# Mutating an antibody Fv against a Streptomyces peptidase C39-like protein

The surface this antibody covers is a largely acidic patch of helices, strand and loop on a peptidase C39-like domain-containing protein from Streptomyces.

Target sequence: MIRGMVYAPFAEYARAEHGVDAEVHRDLTVGEIVELLDGGRQVIASVHYEIRRPHRPAPGRGGHLVLLTRRTAEGLLHFHNPSGIDADTRTAELPTDRFEPFFAGRGVSLP

Starting Fv: VH: QVQLVQSGAEVKKPGASVKVSCKASGYTFLHHSMHWVRQAPGQGLEWIGKINARDGRTHFNQKFEDRATLTVDRSTSTVYMELSSLRSEDTAVYYCAKPRVFYLAYWGQGTTVTVSS VL: DIQMTQSPSSLSASVGDRVTITCRTSGNIRRKLAWYQQKPGKAPKLLIYNANSLADAVPSRFSGSGSGTDYTLTISSLQPEDFATYYCQHYDDDPYTFGGGTKVEIK

In silico complex, binder last:
């Protein structure tokens, strides 16, 4: 069962072993993602795998991790999806309304 | 421009319930949480809890967990706080507040609730 | 739960004075601390977030400092409009808690 990663041990490890100020977010909204990105943090977010096809209805929320890195000048969420089939799908830019239906509402923010 | 407009003052008897509304505008309601804070006359601020507007998940100060209920009406962008089994100690101004991520950046005007026999 | 001990509970100062308000916490809050100003009959107004970051439109005479369990709000040159009650608040984990407040009275 792939129901969310155990974020607390990961955050503890990142802080202890690498000096990275990781923060676990067990109840995170897309508006909070925007505020974290605009504040210079990155976010590992739990999303549904089918976010790679973002214009189709989301089958669910979670089970897969992506790295949100910034908000574009147009206000889009820029993220890396390691499960992308090619270079075009290994990075993506989505409006918050397109991202939200796939998003589990949890993740880890990083400096 | 973020605005939080709360319902009007309430006078209640001990043992009753009160339901305070907070209508939000100026931002995407479903993308944020809403917090509730109260302040008894001449006293400090006390955090009651928060609700995620998307899915209705709540987190409460344990002091209020048995008596407080937070709900949302997504069609009207409104959060409700209900406090039951009122006591005179519940006399306070009740605020809704919208955070920026975690800190409470925007506040409603407050709703005075008076509990008296 | 993290307890917030704010001191002093009140103070009187003259316009132009440097005012310092402290907030001690019962555990490390990792600089997840905000300061609020509240005037009578009004909602609190955010001044400082993340211990030392100035909120929008807040005058530069306000500053915050501290880490771990010890935090400070400083008003470098008190103005008549700074007559208010000031609260610290942590948001490191649930529940959020507030300090007891510091009432600043201008002589």
């Amino acid at each position: 069962m792939i129901r969310g990663m155990v974020y607390a041990p990961f955050a503890e490890y990142a802080r202890a072993e690498h000096g990275v100020d990781a923060e676990v977010h067990r109840d995170l909204t897309v508006g909070e993602i925007v505020e974290l990105l605009d504040g210079g943090r990155q976010v590992i977010a739990s999303v549904h795998y089918e976010i790679r096809r973002p214009h189709r209805p989301a089958p669910g929320r979670g089970g897969h991790l992506v790295l949100l890195t910034r908000r574009t000048a147009e206000g889009l969420l820029h993220f890396h999806n390691p499960s992308g089939i090619d270079a075009d799908t290994r990075t993506a830019e989505l409006p918050t309304d397109r991202f939200e239906p796939f998003f589990a509402g949890r993740g880890v923010s990083l400096p | 421009q973020v605005q939080l407009v709360q319902s009007g003052a309430e006078v209640k008897k001990p043992g009753a319930s009160v339901k305070v509304s907070c209508k939000a505008s100026g931002y995407t309601f479903l993308h944020h949480s809403m917090h509730w804070v109260r302040q008894a006359p001449g006293q400090g601020l006390e955090w009651i809890g928060k609700i995620n507007a998307r899915d209705g998940r709540t987190h409460f100060n344990q002091k209020f967990e048995d008596r407080a209920t937070l709900t949302v009406d997504r069609s009207t962008s409104t959060v409700y706080m209900e406090l039951s089994s009122l006591r005179s100690e519940d006399t306070a101004v009740y605020y809704c507040a919208k955070p920026r991520v975690f800190y409470l950046a925007y506040w409603g005007q407050g709703t005075t609730v008076t509990v008296s026999s | 739960d993290i307890q917030m001990t704010q001191s002093p509970s009140s103070l009187s100062a003259s316009v132009g004075d440097r005012v310092t308000i402290t907030c001690r916490t019962s555990g490390n809050i990792r600089r997840k601390l905000a300061w609020y100003q509240q005037k009578p009959g009004k909602a609190p107004k955010l001044l400082i977030y993340n211990a030392n970051s100035l909120a929008d439109a807040v005058p530069s005479r306000f500053s915050g400092s501290g880490s771990g369990t010890d935090y400070t709000l400083t008003i470098s040159s008190l103005q008549p409009e700074d007559f208010a009650t000031y609260y610290c608040q942590h948001y490191d984990d649930d529940p959020y808690t507030f300090g007891g407040g510091t009432k600043v009275e201008i002589k």

Every structure and binding outcome here comes from computational prediction, not measurement. Numbering runs sequentially along each chain, without an antibody numbering scheme. Binder residues are marked VH or VL, and unmarked residues belong to the target. Each round mutates the incumbent, the best design so far.

Round 1. VH asparagine 52, which hydrogen-bonds to target Asp27, changes to aspartate. The predicted binding outlook is negative. No reliable pose emerges, so repulsion between the new carboxylate and Asp27 is only a plausible explanation.

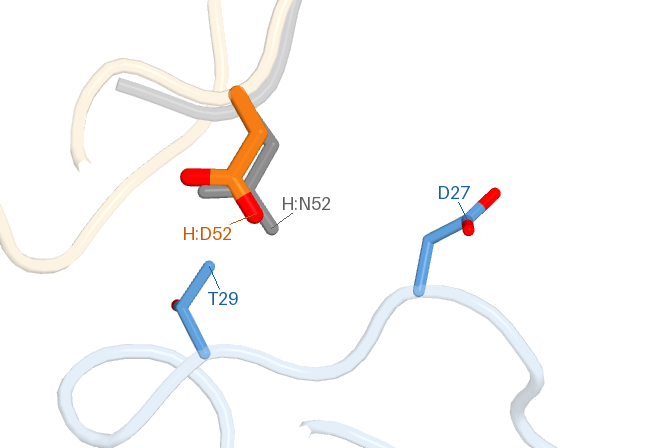
VH asparagine 52 to aspartate, with the old side chain gray, the new one orange, and target Asp27 and Thr29 blue. Dashes in these pictures mark polar contacts in a single prediction; the text follows the consensus of the predictions, so the two can differ.

Round 2. VH histidine 31 to aspartate comes with VL tyrosine 96 to arginine. The histidine makes backbone hydrogen bonds with Thr29 and Gly31, rests on Val30 and bonds to Asp97, while the tyrosine has no consistent contact. The pair is predicted to benefit binding, and both mutations enter the incumbent. VH Asp31 keeps all but the Asp97 bond, and VL Arg96 finds no steady partner. Hydrogen bonds from VH Asn52 to Asp27 and VH Arg57 to Arg26 disappear, as does a close approach of VH Arg54 to Arg61. Relief of that repulsion may help, but neither mutation can be credited alone.

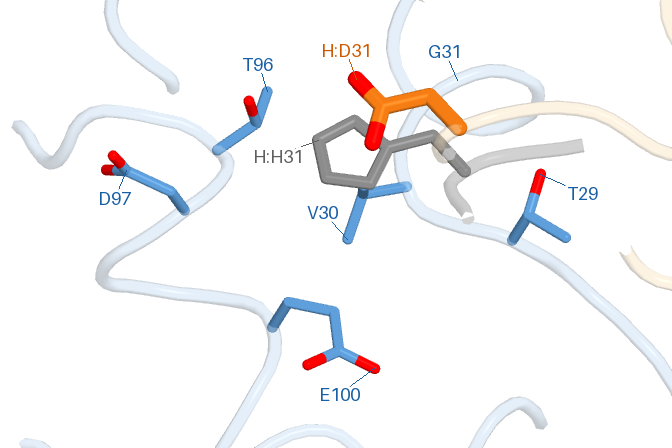
VH histidine 31 to aspartate, near target Thr29, Val30, Gly31 and Asp97.

Round 3. VH arginine 100, which lies against Glu35, changes to phenylalanine. The computed outcome is essentially no change, and the incumbent stays. The ring also leans on Glu35, suggesting that this contact needs no positive charge.

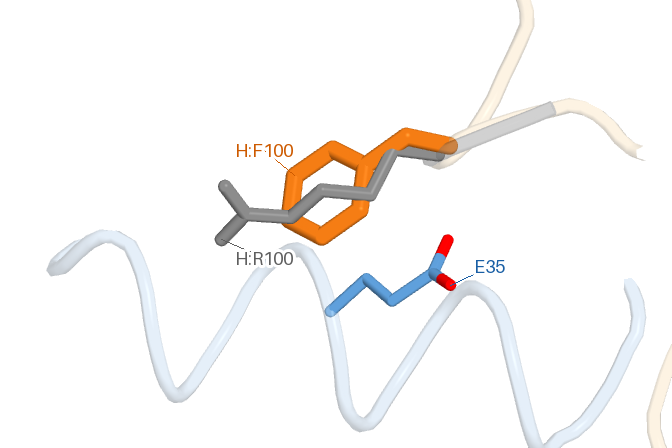
VH arginine 100 to phenylalanine, beside target Glu35.

Round 4. VH valine 101 changes to threonine. The valine touches Glu35 and Leu36 and has a backbone hydrogen bond to Glu35. The modelled variant holds the target about as tightly as the incumbent and is set aside. Threonine keeps the Glu35 contacts but leaves Leu36, while VH Phe102 gains Leu28, Glu32 and Leu36, perhaps compensating.

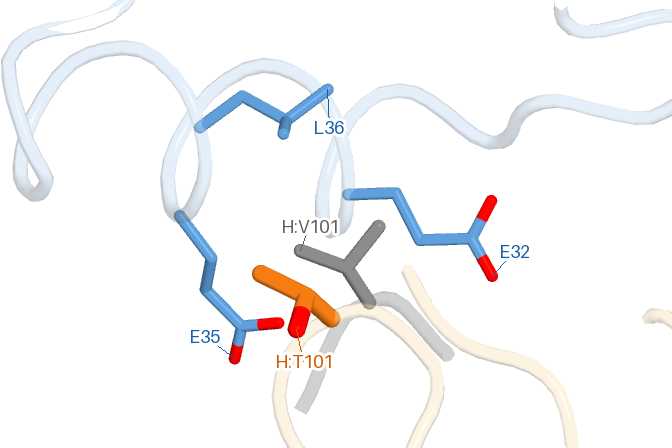
VH valine 101 to threonine, with target Glu32, Glu35 and Leu36.

Round 5. VH serine 33, which only grazes Glu32, changes to arginine. Predicted binding is far better than the incumbent's, and the mutation is kept. Arginine forms salt bridges with Asp27 and Glu32, lies against Asp27 and hydrogen-bonds to its backbone. VH His32 also gains a bond to Glu35. The likely advantage is a hydrogen-bond donor long enough to engage both carboxylates.

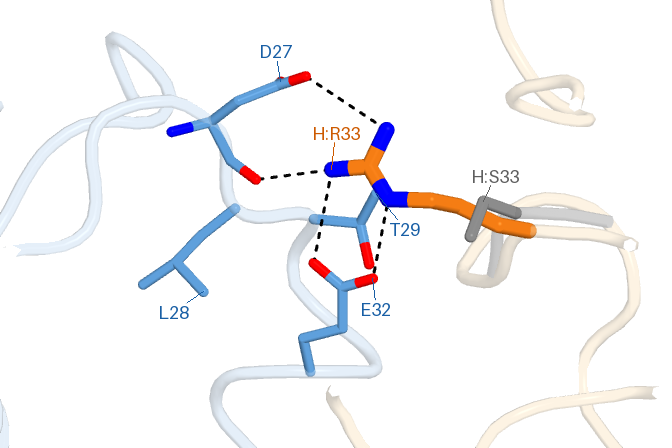
VH serine 33 to arginine, with target Asp27, Leu28, Thr29 and Glu32.

Round 6. VH arginine 57, salt-bridged to Asp27, changes to lysine. Introduced into the incumbent, this produces no net change in predicted binding and is not retained. Lysine makes no lasting contact, so the bridge seems dispensable, possibly because VH Arg33 already engages Asp27.

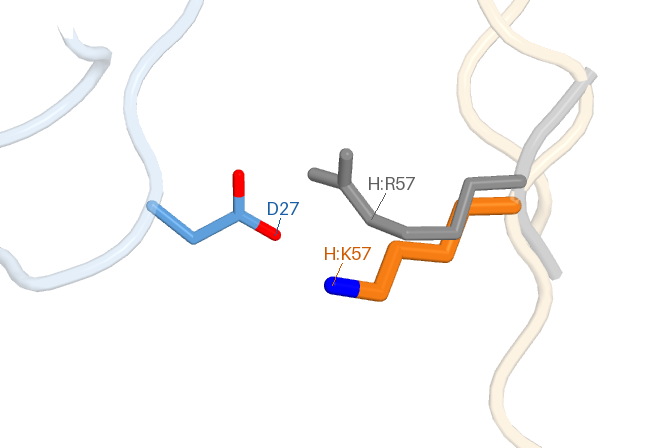
VH arginine 57 to lysine, near target Asp27.

Round 7. VH valine 101, still touching Glu35 and Leu36, changes to proline. The computed binding outlook is positive, and proline joins the incumbent. The backbone bond to Glu35 goes, as does the bond from VH His32, but the ring fits against Glu32, Glu35 and Leu36, and VH Phe102 gains Leu28 and Glu32. Broader packing and a stiffer CDR-H3 loop may outweigh the lost bonds.

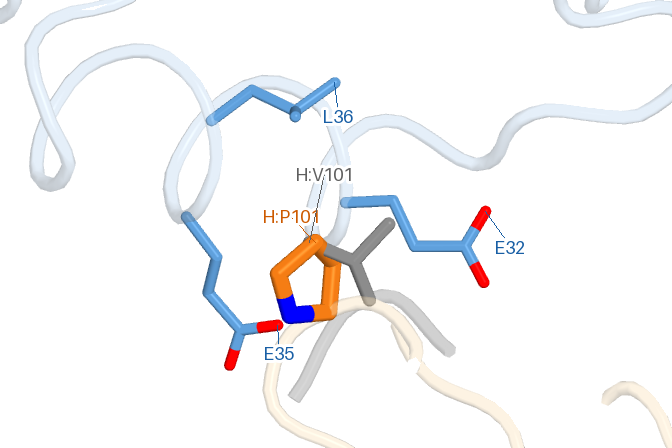
VH valine 101 to proline, with target Glu32, Glu35 and Leu36.

Round 8. VL lysine 32, salt-bridged to Glu23, changes to arginine. The mutation is predicted to be neutral and is left out. Arginine makes the same bridge, so the two cations appear interchangeable here.

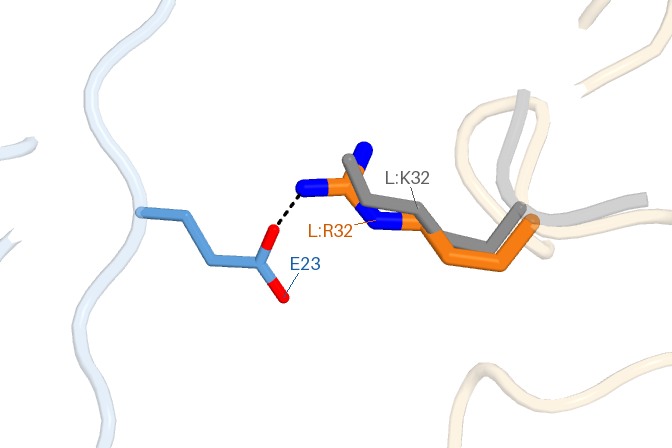
VL lysine 32 to arginine, beside target Glu23.

Round 9. VH arginine 33, which bridges Asp27 and Glu32, changes to histidine. The expected outcome is no real change in engagement, so arginine stays. Histidine hydrogen-bonds to both acids, and VH Asn52 and VH Arg57 recover their earlier bonds, though VL Arg30 loses its bridge to Glu23. Since histidine is usually uncharged, reaching both acids may matter more than a full positive charge.

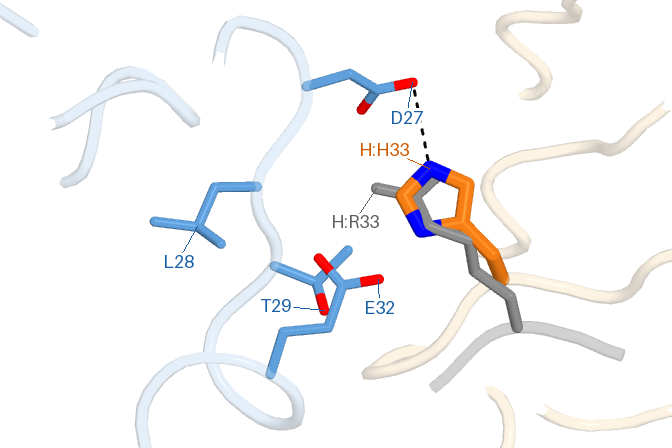
VH arginine 33 to histidine, with target Asp27, Leu28, Thr29 and Glu32.

Round 10. VH arginine 100 to glutamine comes with VH proline 101 to aspartate. Both old residues touch Glu35, and the proline also meets Glu32 and Leu36. The modelled variant holds the target far more loosely than the incumbent. Glutamine still rests on Glu35. Aspartate restores the backbone bond but loses proline's packing and puts a negative charge beside Glu35. That makes it the likelier cause, although it is not tested alone.

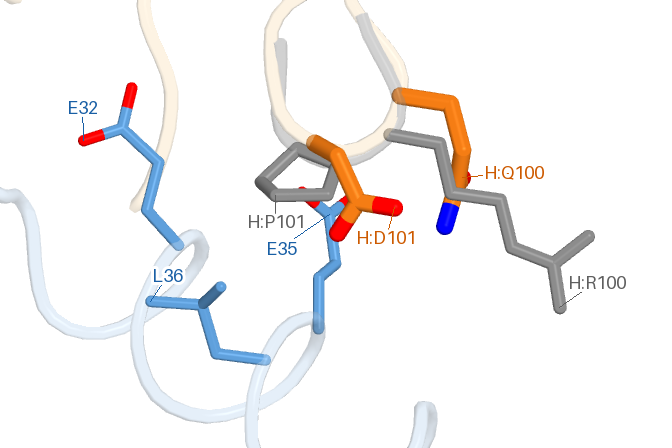
VH arginine 100 to glutamine and VH proline 101 to aspartate, with target Glu32, Glu35 and Leu36.

Round 11. VH histidine 32, which sits against Gly31 and Glu35, changes to valine. Computed binding is far worse than the incumbent's. Valine has no stable contact, probably because its short, branched side chain cannot span the helical surface that the ring covers.

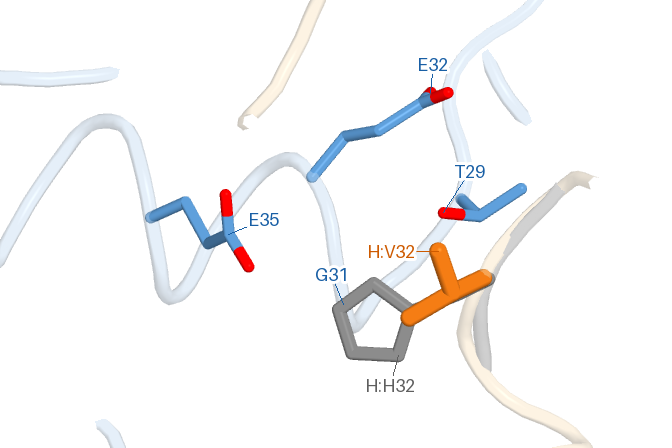
VH histidine 32 to valine, with target Thr29, Gly31, Glu32 and Glu35.

Round 12. VH aspartate 31 and VH phenylalanine 102 both change to asparagine. The aspartate contacts Thr29 through Gly31, and the phenylalanine lies on His25, Leu28 and Glu32. Together they produce a predicted loss in binding. VH Asn31 preserves its position's contacts, whereas VH Asn102 keeps none. The missing aromatic packing is the probable cause, and a new bond from VH His32 to Glu35 does not appear to make up for it.

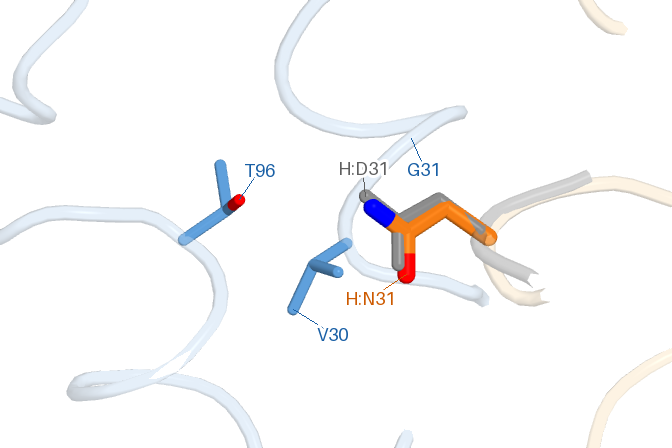
VH aspartate 31 to asparagine, near target Val30, Gly31 and Thr96.

Round 13. VH arginine 54 to lysine comes with VH proline 99 to isoleucine. The arginine touches and salt-bridges Glu100, while the proline just brushes Glu35. The predicted outlook is strongly negative. Lysine preserves the Glu100 contacts and isoleucine only skims the target, but VH Arg100 and VH Pro101 both lose their packing against Glu35. This suggests that the proline shapes CDR-H3, though the paired mutations leave the cause uncertain.

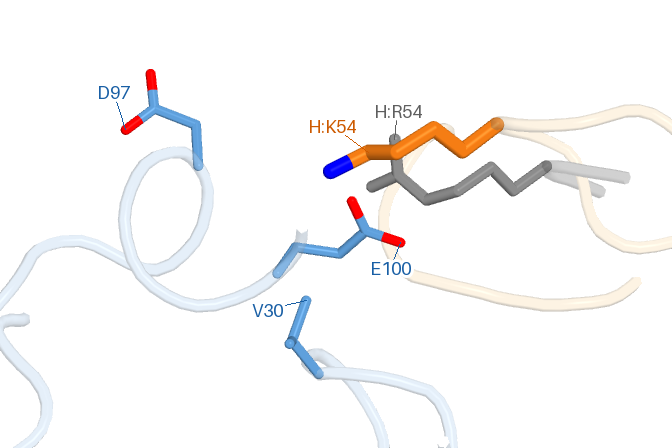
VH arginine 54 to lysine, with target Val30, Asp97 and Glu100.

Round 14. VL lysine 32, paired with Glu23, changes to histidine. This is predicted to be neutral, and lysine stays. A hydrogen bond replaces the salt bridge, VL Arg30 also loses its bridge to Glu23, and VH Asp31 gains a bond to Thr96. Charge pairing at Glu23 seems replaceable.

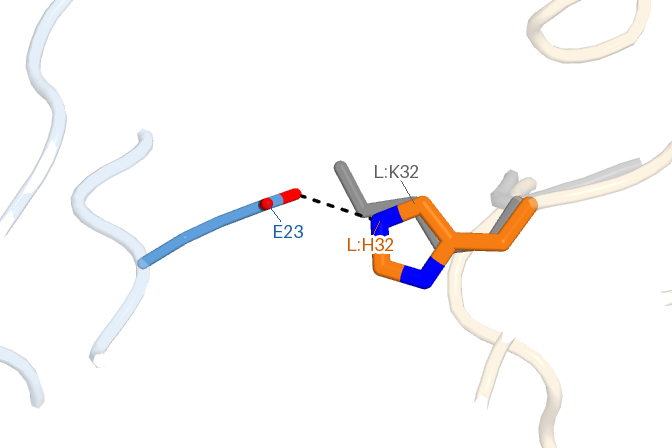
VL lysine 32 to histidine, beside target Glu23.

Round 15. VL arginine 30, which bridges to Glu23 but lies near Arg15, changes to proline. The computed outcome is no appreciable change, and the incumbent stands. Proline has no persistent contact, and VH Asp31 again bonds to Thr96. Removing an attraction and a repulsion together may roughly cancel out.

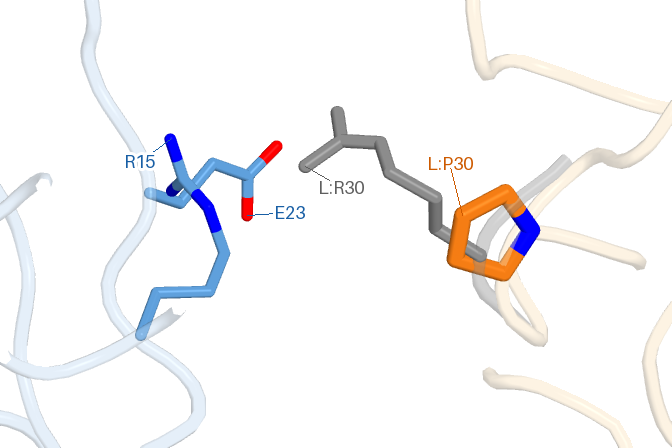
VL arginine 30 to proline, with target Arg15 and Glu23.

Round 16. VH arginine 100, resting on Glu35, changes to valine. The variant is expected to hold on about as tightly as the incumbent and is not adopted. Valine keeps that packing, while VH Asp31 bonds to Thr96 and VH His32 to Glu35. Quite different side chains can apparently supply this contact.

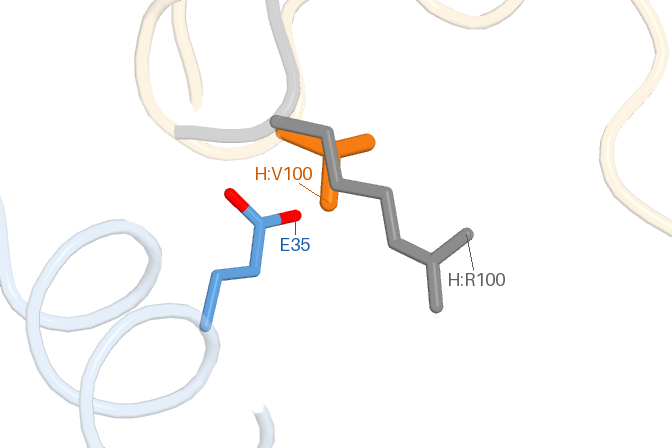
VH arginine 100 to valine, beside target Glu35.

Round 17. VH proline 99 to valine comes with VH arginine 100 to glycine. The proline grazes Glu35 and the arginine lies against it. Predicted binding is far worse than the incumbent's. Valine scarcely reaches Glu32 and glycine scarcely reaches Glu35, although some contacts appear elsewhere. Removing a rigid proline while adding a flexible glycine probably loosens the loop, but their effects cannot be separated.

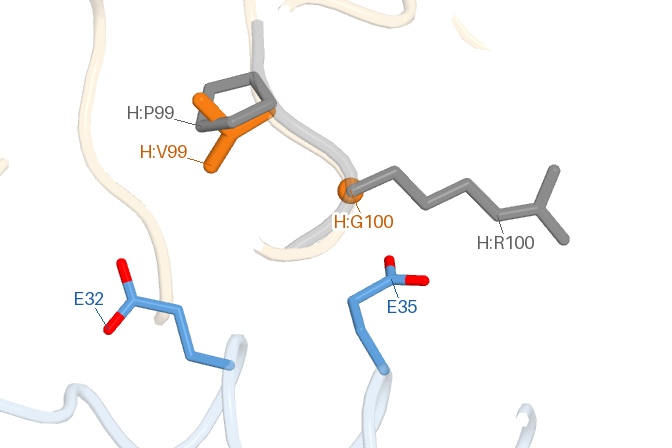
VH proline 99 to valine and VH arginine 100 to glycine, with target Glu32 and Glu35.

Round 18. VH arginine 57, bridged to Asp27, changes to leucine. This produces no net change in modelled binding, so arginine remains. Like lysine earlier, leucine finds no regular partner, again suggesting that this bridge adds little.

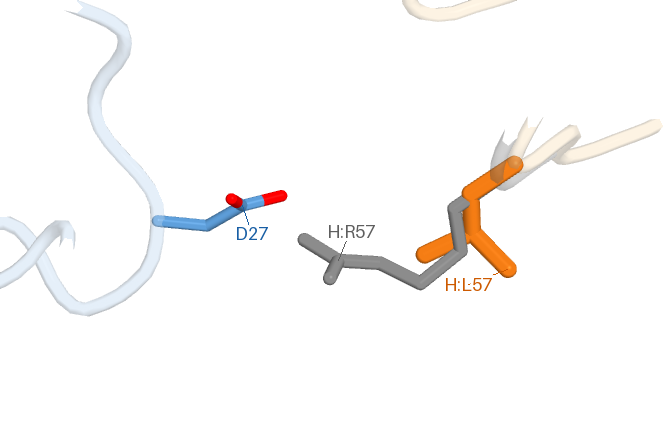
VH arginine 57 to leucine, near target Asp27.

The best design overall is the incumbent from round 7. It carries VH histidine 31 to aspartate, VH serine 33 to arginine, VH valine 101 to proline and VL tyrosine 96 to arginine. It is predicted to bind far better than the starting Fv, with a confidently modelled interface.

Final Fv: VH: QVQLVQSGAEVKKPGASVKVSCKASGYTFLDHRMHWVRQAPGQGLEWIGKINARDGRTHFNQKFEDRATLTVDRSTSTVYMELSSLRSEDTAVYYCAKPRPFYLAYWGQGTTVTVSS VL: DIQMTQSPSSLSASVGDRVTITCRTSGNIRRKLAWYQQKPGKAPKLLIYNANSLADAVPSRFSGSGSGTDYTLTISSLQPEDFATYYCQHYDDDPRTFGGGTKVEIK

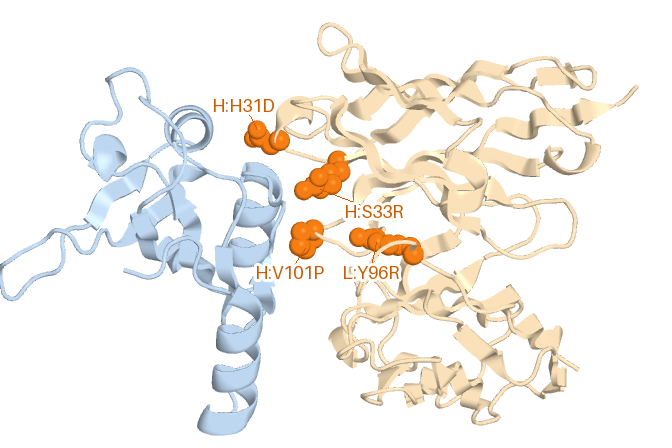
The final complex, with the target pale blue, the binder pale orange and the mutated side chains as orange spheres.

The predictions favor an interface carried by CDR-H1 and CDR-H3. VH 33 wants a donor that reaches both Asp27 and Glu32, either arginine or histidine. VH 32 favors the histidine ring against Gly31 and Glu35, while VH 31 keeps its backbone bonds with every side chain tried. Proline is preferred at VH 101 and probably at VH 99, and phenylalanine appears to suit VH 102, over His25, Leu28 and Glu32. The bridges from VH Arg54 to Glu100 and VH Lys98 to Glu35 persist, though their value is never isolated.

VH 57, VL 30 and VL 32 tolerate the substitutions tried, and VH 100 accepts phenylalanine or valine. The predictions disfavor valine at VH 32, aspartate at VH 52 and probably at VH 101, and combinations that remove VH Pro99 or the ring of VH Phe102.